Client: How does a nanobody grip a site that mixes positively charged lysines and arginine with histidines and broad aromatic rings? The target is an MmcQ/YjbR family DNA-binding protein from Actinomadura.

Target sequence: MDEKETERRKARLTEICTGLPEATSEPSGHGPHIVYRARKKTFAWYIDNHHGDDRVALWVKVTLDEQEALVGSDPERFYRAPYMGQHGWVAVRLDLPDVDWEEITELVTESYRLLAPKRLVAQLPA

Starting nanobody: DVQLVESGGGLVQPGGSLRLSCVASGFDFDMYNMGWVRQAPGKGLEWVSEIMDNGDSFYADSVKGRFAISRDNAKNTLYLQMNRLKPEDTAVYYCARGEPPFLSFSYAGQGTQVTVSS

Here is the predicted structure of the unmutated complex.
């Protein structure tokens, strides 16, 4: 995937994440990673080449049952986030030929629902 | 102006326990993952454990089941409870501010020495 498309997908993910109530984005670490927070609560990351894995992914938290279902049904697109998988973090590839942005939006929103302050979650549309 | 100050190291016999503390200042502590890394004599840095703002905690395989990381965000303090210590746990232990994603740290303290010896 070329740099132009990578930057477009990063920007689109950032738009999705920061469209949620009081969500912010900021650079994370020394790489091209982005952390997304609702106030002080981290709910997602954009991860590029984590420890040399040559992947671009969204990391989000889901339930353990949902993580197992996602990874089991489509292991090319979904994998357990390194080290964090035992707590329900799943990685969703953003570097494959096609990205289902409605699915990305749903996954980001569910992670937000699990992790953001309850008063902010209550502001989400039905 | 980030400061991380480790304490609680010492000399302990194999099978013993120690509790390390790290007092943080100069940043909004509860926004960051916090972790412990260690450096044994003549070796590189080894990641030991990390804890998220939500309390999710993670461990290197070599310490899993023996060490417990925790945090008190009201006191800006990170802890590492080390049980059933082994000679191979001998190292300088550093408190570090995590940079998401895991295994990336931006700051570290001066370290506290842990020596496990008969």
């Amino acid at each position: 995937m070329d740099e132009k498309e990578t930057e477009r997908r990063k920007a689109r993910l950032t738009e999705i994440c920061t469209g949620l109530p009081e969500a912010t984005s900021e650079p994370s670490g020394h790489g091209p990673h982005i952390v997304y927070r609702a106030r002080k609560k981290t709910f997602a990351w954009y991860i590029d080449n984590h420890h040399g894995d040559d992947r671009v992914a969204l990391w989000v938290k889901v339930t353990l049952d949902e993580q197992e279902a996602l990874v089991g049904s489509d292991p090319e697109r979904f994998y357990r986030a390194p080290y964090m998988g035992q707590h329900g973090w799943v990685a969703v590839r953003l570097d494959l030929p096609d990205v289902d942005w409605e699915e990305i939006t749903e996954l980001v929103t569910e992670s937000y629902r699990l992790l953001a302050p309850k008063r902010l979650v209550a502001q989400l549309p039905a | 102006d980030v400061q991380l100050v480790e304490s609680g190291g010492g000399l302990v016999q194999p099978g013993g326990s120690l509790r390390l503390s790290c007092v943080a200042s100069g940043f909004d502590f509860d926004m960051y993952n916090m972790g412990w890394v260690r450096q044994a004599p003549g070796k590189g840095l080894e990641w030991v454990s990390e804890i998220m703002d939500n309390g999710d905690s993670f461990y290197a395989d070599s310490v899993k089941g023996r060490f417990a990381i925790s945090r008190d965000n009201a006191k800006n303090t990170l802890y590492l409870q080390m049980n059933r210590l082994k000679p191979e746990d001998t190292a300088v232990y550093y408190c570090a501010r995590g940079e998401p994603p895991f295994l990336s740290f931006s700051y570290a303290g001066q370290g506290t020495q842990v020596t496990v010896s008969s």

Consultant: It has to cover nonpolar surface while finding partners for the polar groups it takes away from water. All the structures and binding effects here are computed, not measured. Residues are numbered sequentially along each chain, without an antibody scheme.

Client: What happens with D28S and D56S together in the binder?

Consultant: The pair is expected to reduce affinity. The aspartates form salt bridges with target K40 and K61, respectively, and D56 also rests against target H87. The serine candidate has no reliable pose. Lost charge pairing is a plausible cause, though neither mutation can be singled out.

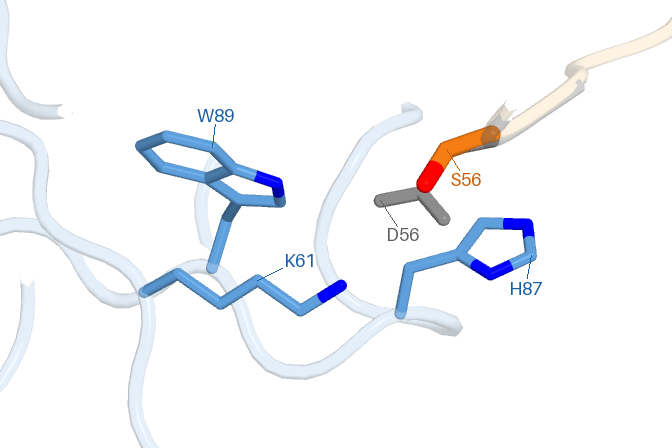
D56S overlaid on the earlier pose near target K61, H87 and W89, with the old side chain gray, the new one orange and target residues blue. Dashes in these pictures mark polar contacts in a single prediction; the text counts only contacts that most of the models share.

Client: What about F58I?

Consultant: F58I is predicted to boost binding greatly, and it gives us a new working design. Phenylalanine touches target Y83, M84, Q86 and H87, whereas isoleucine keeps only Y83 and M84. Elsewhere, binder F102 gains packing against target W45 but loses backbone hydrogen bonds to target H50 and H51. The smaller side chain may let the interface settle more comfortably.

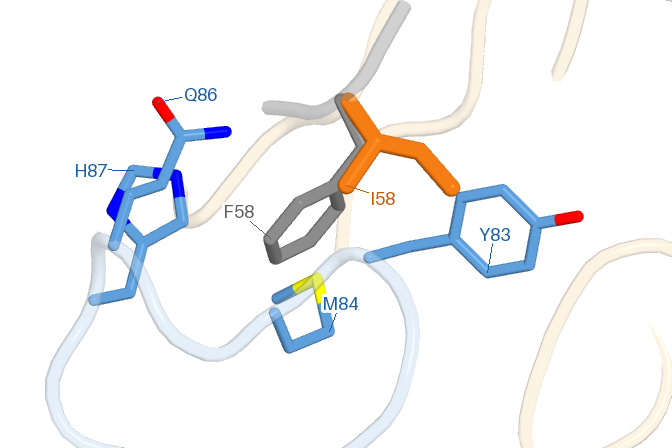
F58I beside target Y83, M84, Q86 and H87.

Client: And D53S?

Consultant: It is predicted to be strongly deleterious. Binder D53 hydrogen-bonds to the backbone of target T42, and with serine the binder cannot be placed confidently. Serine may be too short to make that bond.

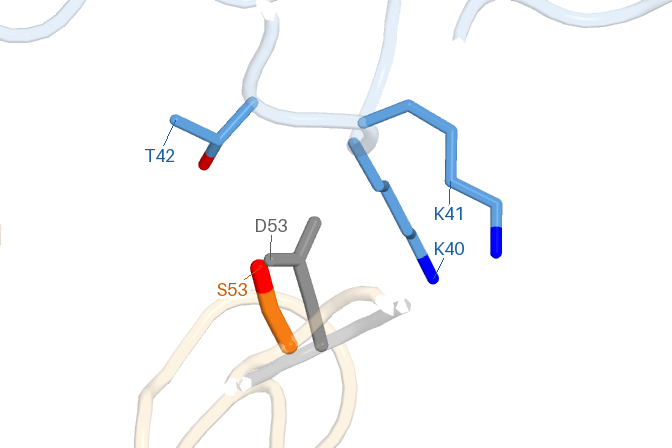
D53S overlaid on the earlier pose near target K40, K41 and T42.

Client: How does M52S fare?

Consultant: This mutation is expected to reduce affinity sharply. Methionine lies against target T42, W45, M84 and W89. No dependable pose emerges with serine, which is probably too small and polar to cover that largely hydrophobic patch.

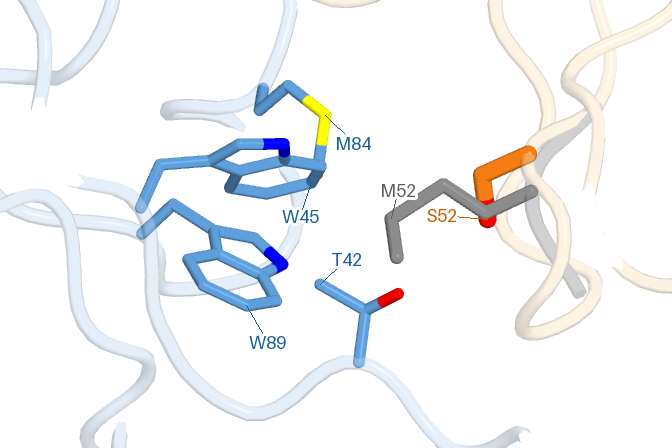
M52S with target T42, W45, M84 and W89.

Client: Suppose N54Y comes with D56T.

Consultant: Together they are predicted to diminish binding severely. Binder N54 touches target L115, while D56 pairs with target K61 and hydrogen-bonds to target W89. The candidate's pose is uncertain, so added bulk, lost charge or both could be responsible.

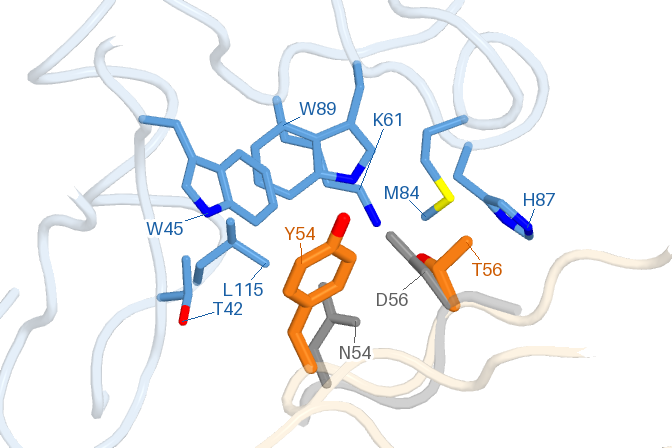
N54Y and D56T overlaid on the earlier pose near target K61, W89 and L115.

Client: What do E99N and P100I do together?

Consultant: They are expected to enhance affinity, and both enter the working design. E99 only grazes target G29, while N99 meets target S28 and makes a backbone hydrogen bond with target W45. I100 loses proline's backbone bond to S28 but extends its packing to target H33 and I47. Either mutation could supply the gain.

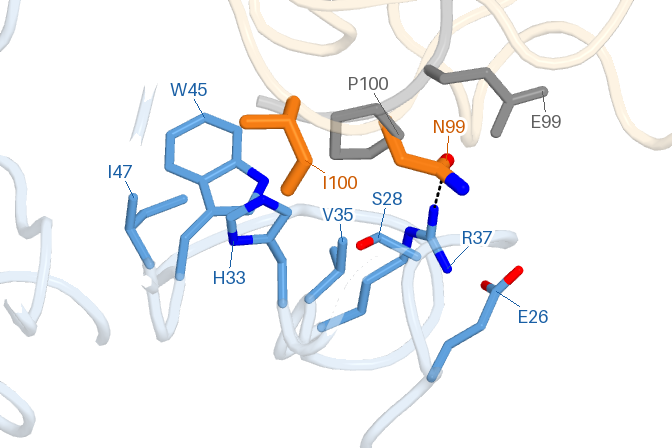
E99N and P100I among target S28, H33, W45 and I47.

Client: What of D56L?

Consultant: A strongly deleterious effect is predicted, with no trustworthy pose. Leucine resembles aspartate in shape but can form neither its salt bridge to target K61 nor its hydrogen bond to target W89. That suggests the polar chemistry matters here.

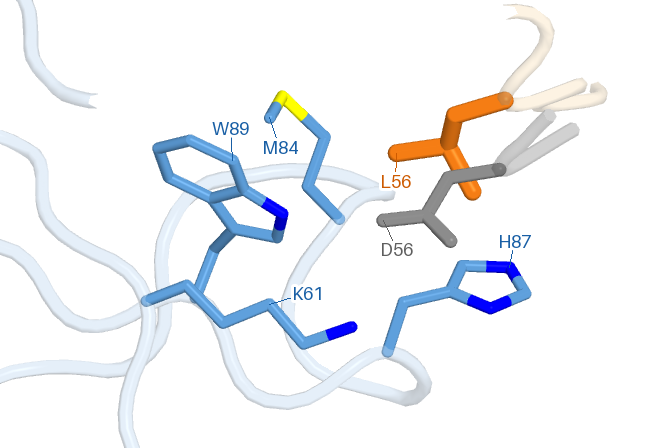
D56L near target K61, M84, H87 and W89.

Client: And S57I?

Consultant: It is predicted to be neutral, so serine stays. Both residues bond to target H87 through the backbone, which may explain why the side chain makes little difference.

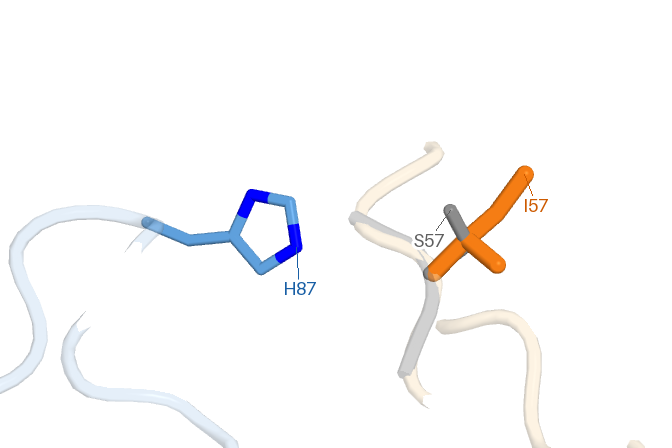
S57I beside target H87.

Client: How does D53E compare with the working design?

Consultant: D53E is predicted to diminish binding. Aspartate now hydrogen-bonds to both the backbone and side chain of target T42, and glutamate retains only the backbone bond. The charge is unchanged, so the extra length probably spoils the geometry.

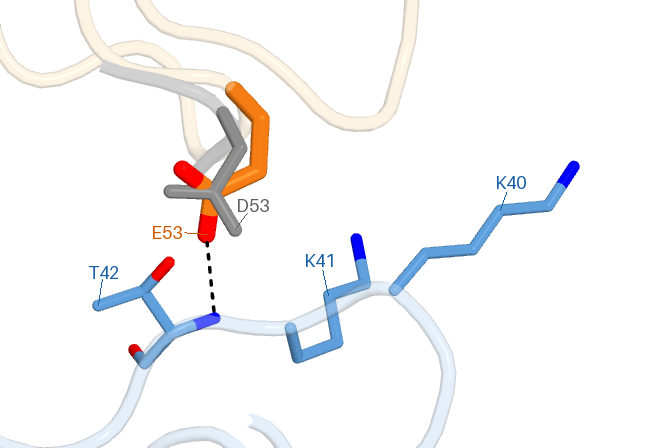
D53E with target K40, K41 and T42.

Client: What about I58Y with F102L?

Consultant: That candidate is expected to reduce affinity greatly. I58 sits against target Y83 and M84, while F102 contacts target H51 and Y83 and makes backbone bonds with target H50 and H51. Both mutations could disturb the packing around Y83, but there is no reliable pose to tell their effects apart.

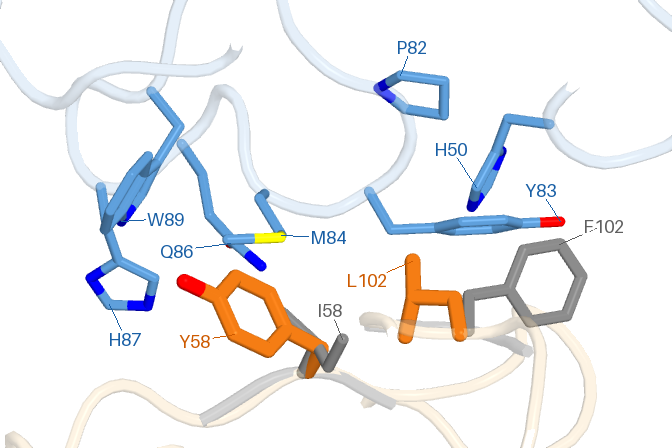
I58Y and F102L near target H50, Y83, M84 and H87.

Client: What does D28Y do?

Consultant: It is predicted to be deleterious. Aspartate lies against target K40 in a salt bridge, whereas tyrosine merely brushes the lysine. The ring apparently cannot make up for the lost charge.

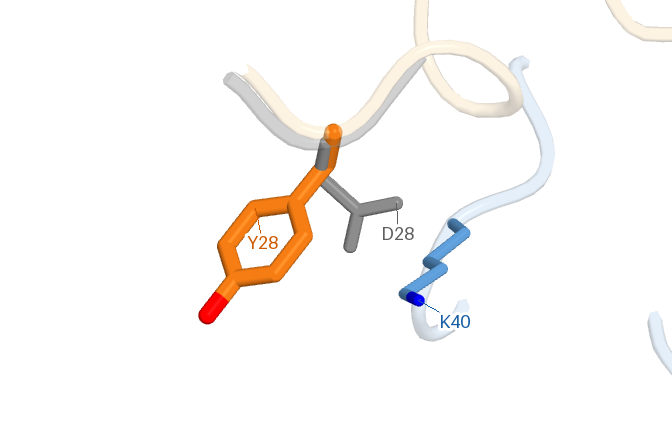
D28Y beside target K40.

Client: And N99D with P101V?

Consultant: These are predicted to diminish binding sharply. D99 bonds to the backbone of target G29 instead of to target W45. P101 nestles against target W45, W59 and M84 and bonds to target H50, but valine contacts target H33 and I47 instead. The loop seems to sit differently, though either mutation could cause that.

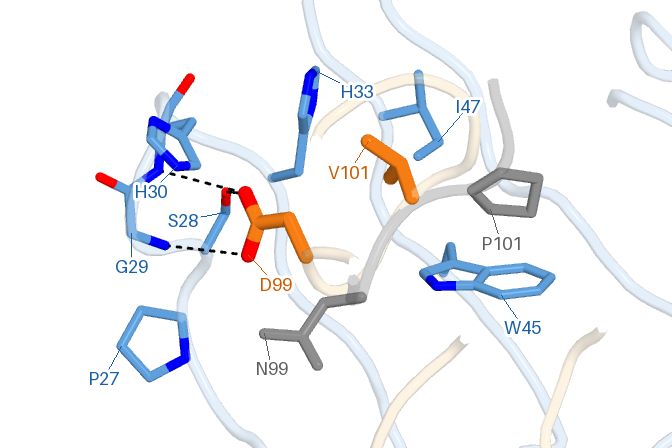
N99D and P101V among target G29, H33, W45 and I47.

Client: How about N54D?

Consultant: N54D is expected to reduce affinity by a large margin. It keeps contact with target L115 and even adds a salt bridge to target K61. However, binder M52 and D56 lose their interactions with target W89, and binder N99 loses its bond to target W45. The new carboxylate may compete with D56 for the lysine.

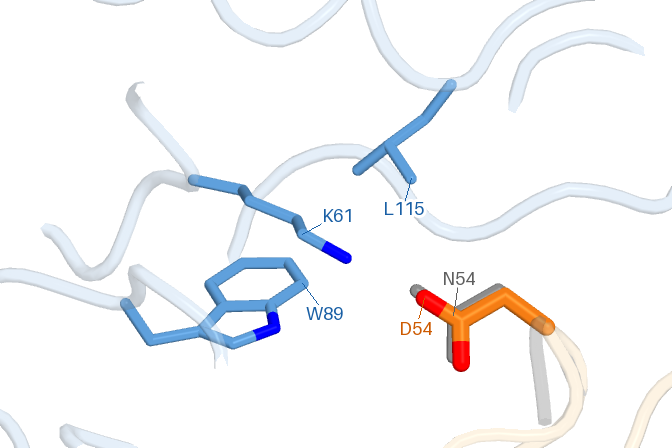
N54D near target K61, W89 and L115.

Client: What follows from L103D?

Consultant: The predicted effect is neutral, and leucine remains. It touches target H51, while aspartate only skims target H33, H50 and H51. Binder N99 again loses its bond to target W45, so that loss alone need not be costly.

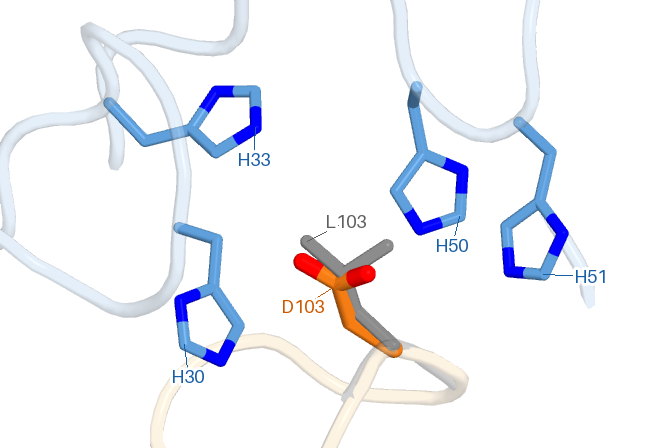
L103D with target H30, H33, H50 and H51.

Client: And N54T?

Consultant: This one is predicted to be deleterious. Threonine still meets target L115, but binder M52 loses contact with target W45 and W89, and binder I100 with W45. Branching close to the backbone may shift the neighboring packing.

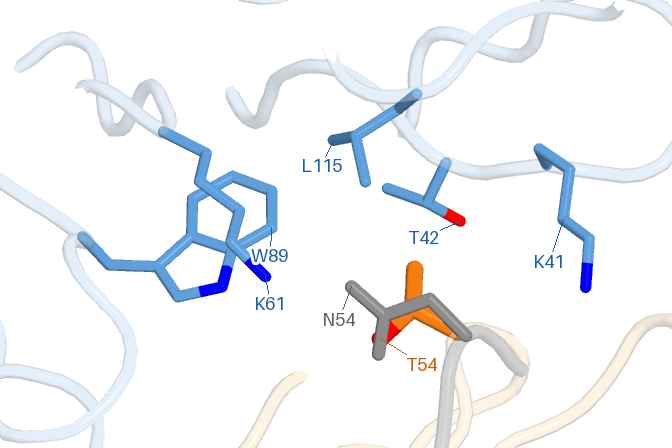
N54T near target T42, K61, W89 and L115.

Client: What happens with M52L?

Consultant: M52L is predicted to be beneficial and joins the working design. Methionine reaches target W45, M84 and W89, while leucine keeps only W89, and binder D53 gains a backbone bond to target K41. Leucine's lower flexibility may help, but the contacts do not fully explain the gain.

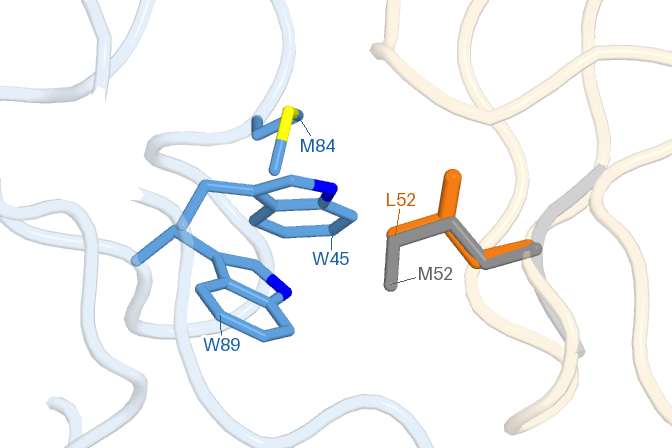
M52L beside target W45, M84 and W89.

Client: How does I58F behave in this setting?

Consultant: Restoring phenylalanine is expected to reduce affinity, so isoleucine stays. The ring adds target H87 to its contacts with Y83 and M84, but binder D53 loses its bond to target K41 and binder F102 its packing against target H51. Bulk here seems to compromise the fit elsewhere.

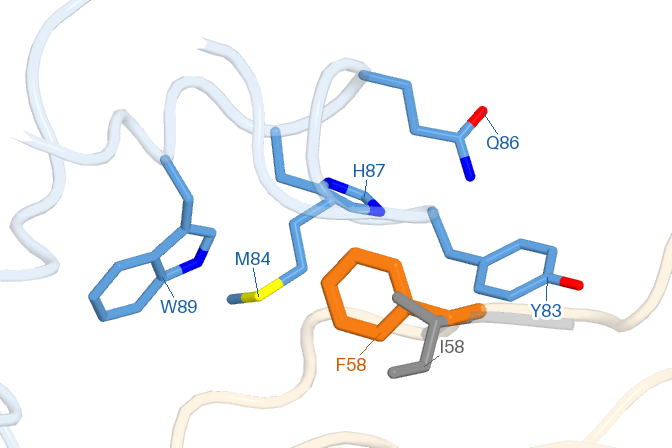
I58F with target Y83, M84, Q86, H87 and W89.

Client: Which design ranks highest overall?

Consultant: The one carrying M52L, F58I, E99N and P100I, which is predicted to bind far better than the start.

Its sequence: DVQLVESGGGLVQPGGSLRLSCVASGFDFDMYNMGWVRQAPGKGLEWVSEILDNGDSIYADSVKGRFAISRDNAKNTLYLQMNRLKPEDTAVYYCARGNIPFLSFSYAGQGTQVTVSS

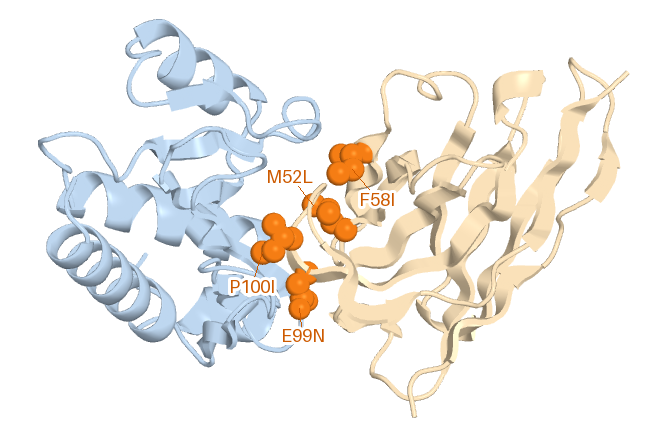
The whole final complex, with the target pale blue, the binder pale orange and side chains that differ from the start as orange spheres.

Client: So what does this target want from a binder?

Consultant: The predictions favor precisely placed aspartates: binder D28 and D30 facing target K40, D53 bonding to target T42, and D56 engaging target K61 and W89. The case for D30 rests on its modelled contact alone. Binder position 54, beside target L115, does best as neutral asparagine.

They also favor medium-sized aliphatic side chains against the aromatic surface, with binder L52 on target W89 and I58 on target Y83 and M84. The binder's N99, I100, P101 and F102 cover the region around target W45, H50 and H51, though their support comes from paired mutations. Binder positions 57 and 103 appear more tolerant.

They argue against removing the charge at binder positions 28 and 56, lengthening or shortening D53, shrinking 52 to serine, putting a ring at 58, or adding an acid at 54. An extra contact, even a salt bridge, seems to help only if the surrounding fit survives.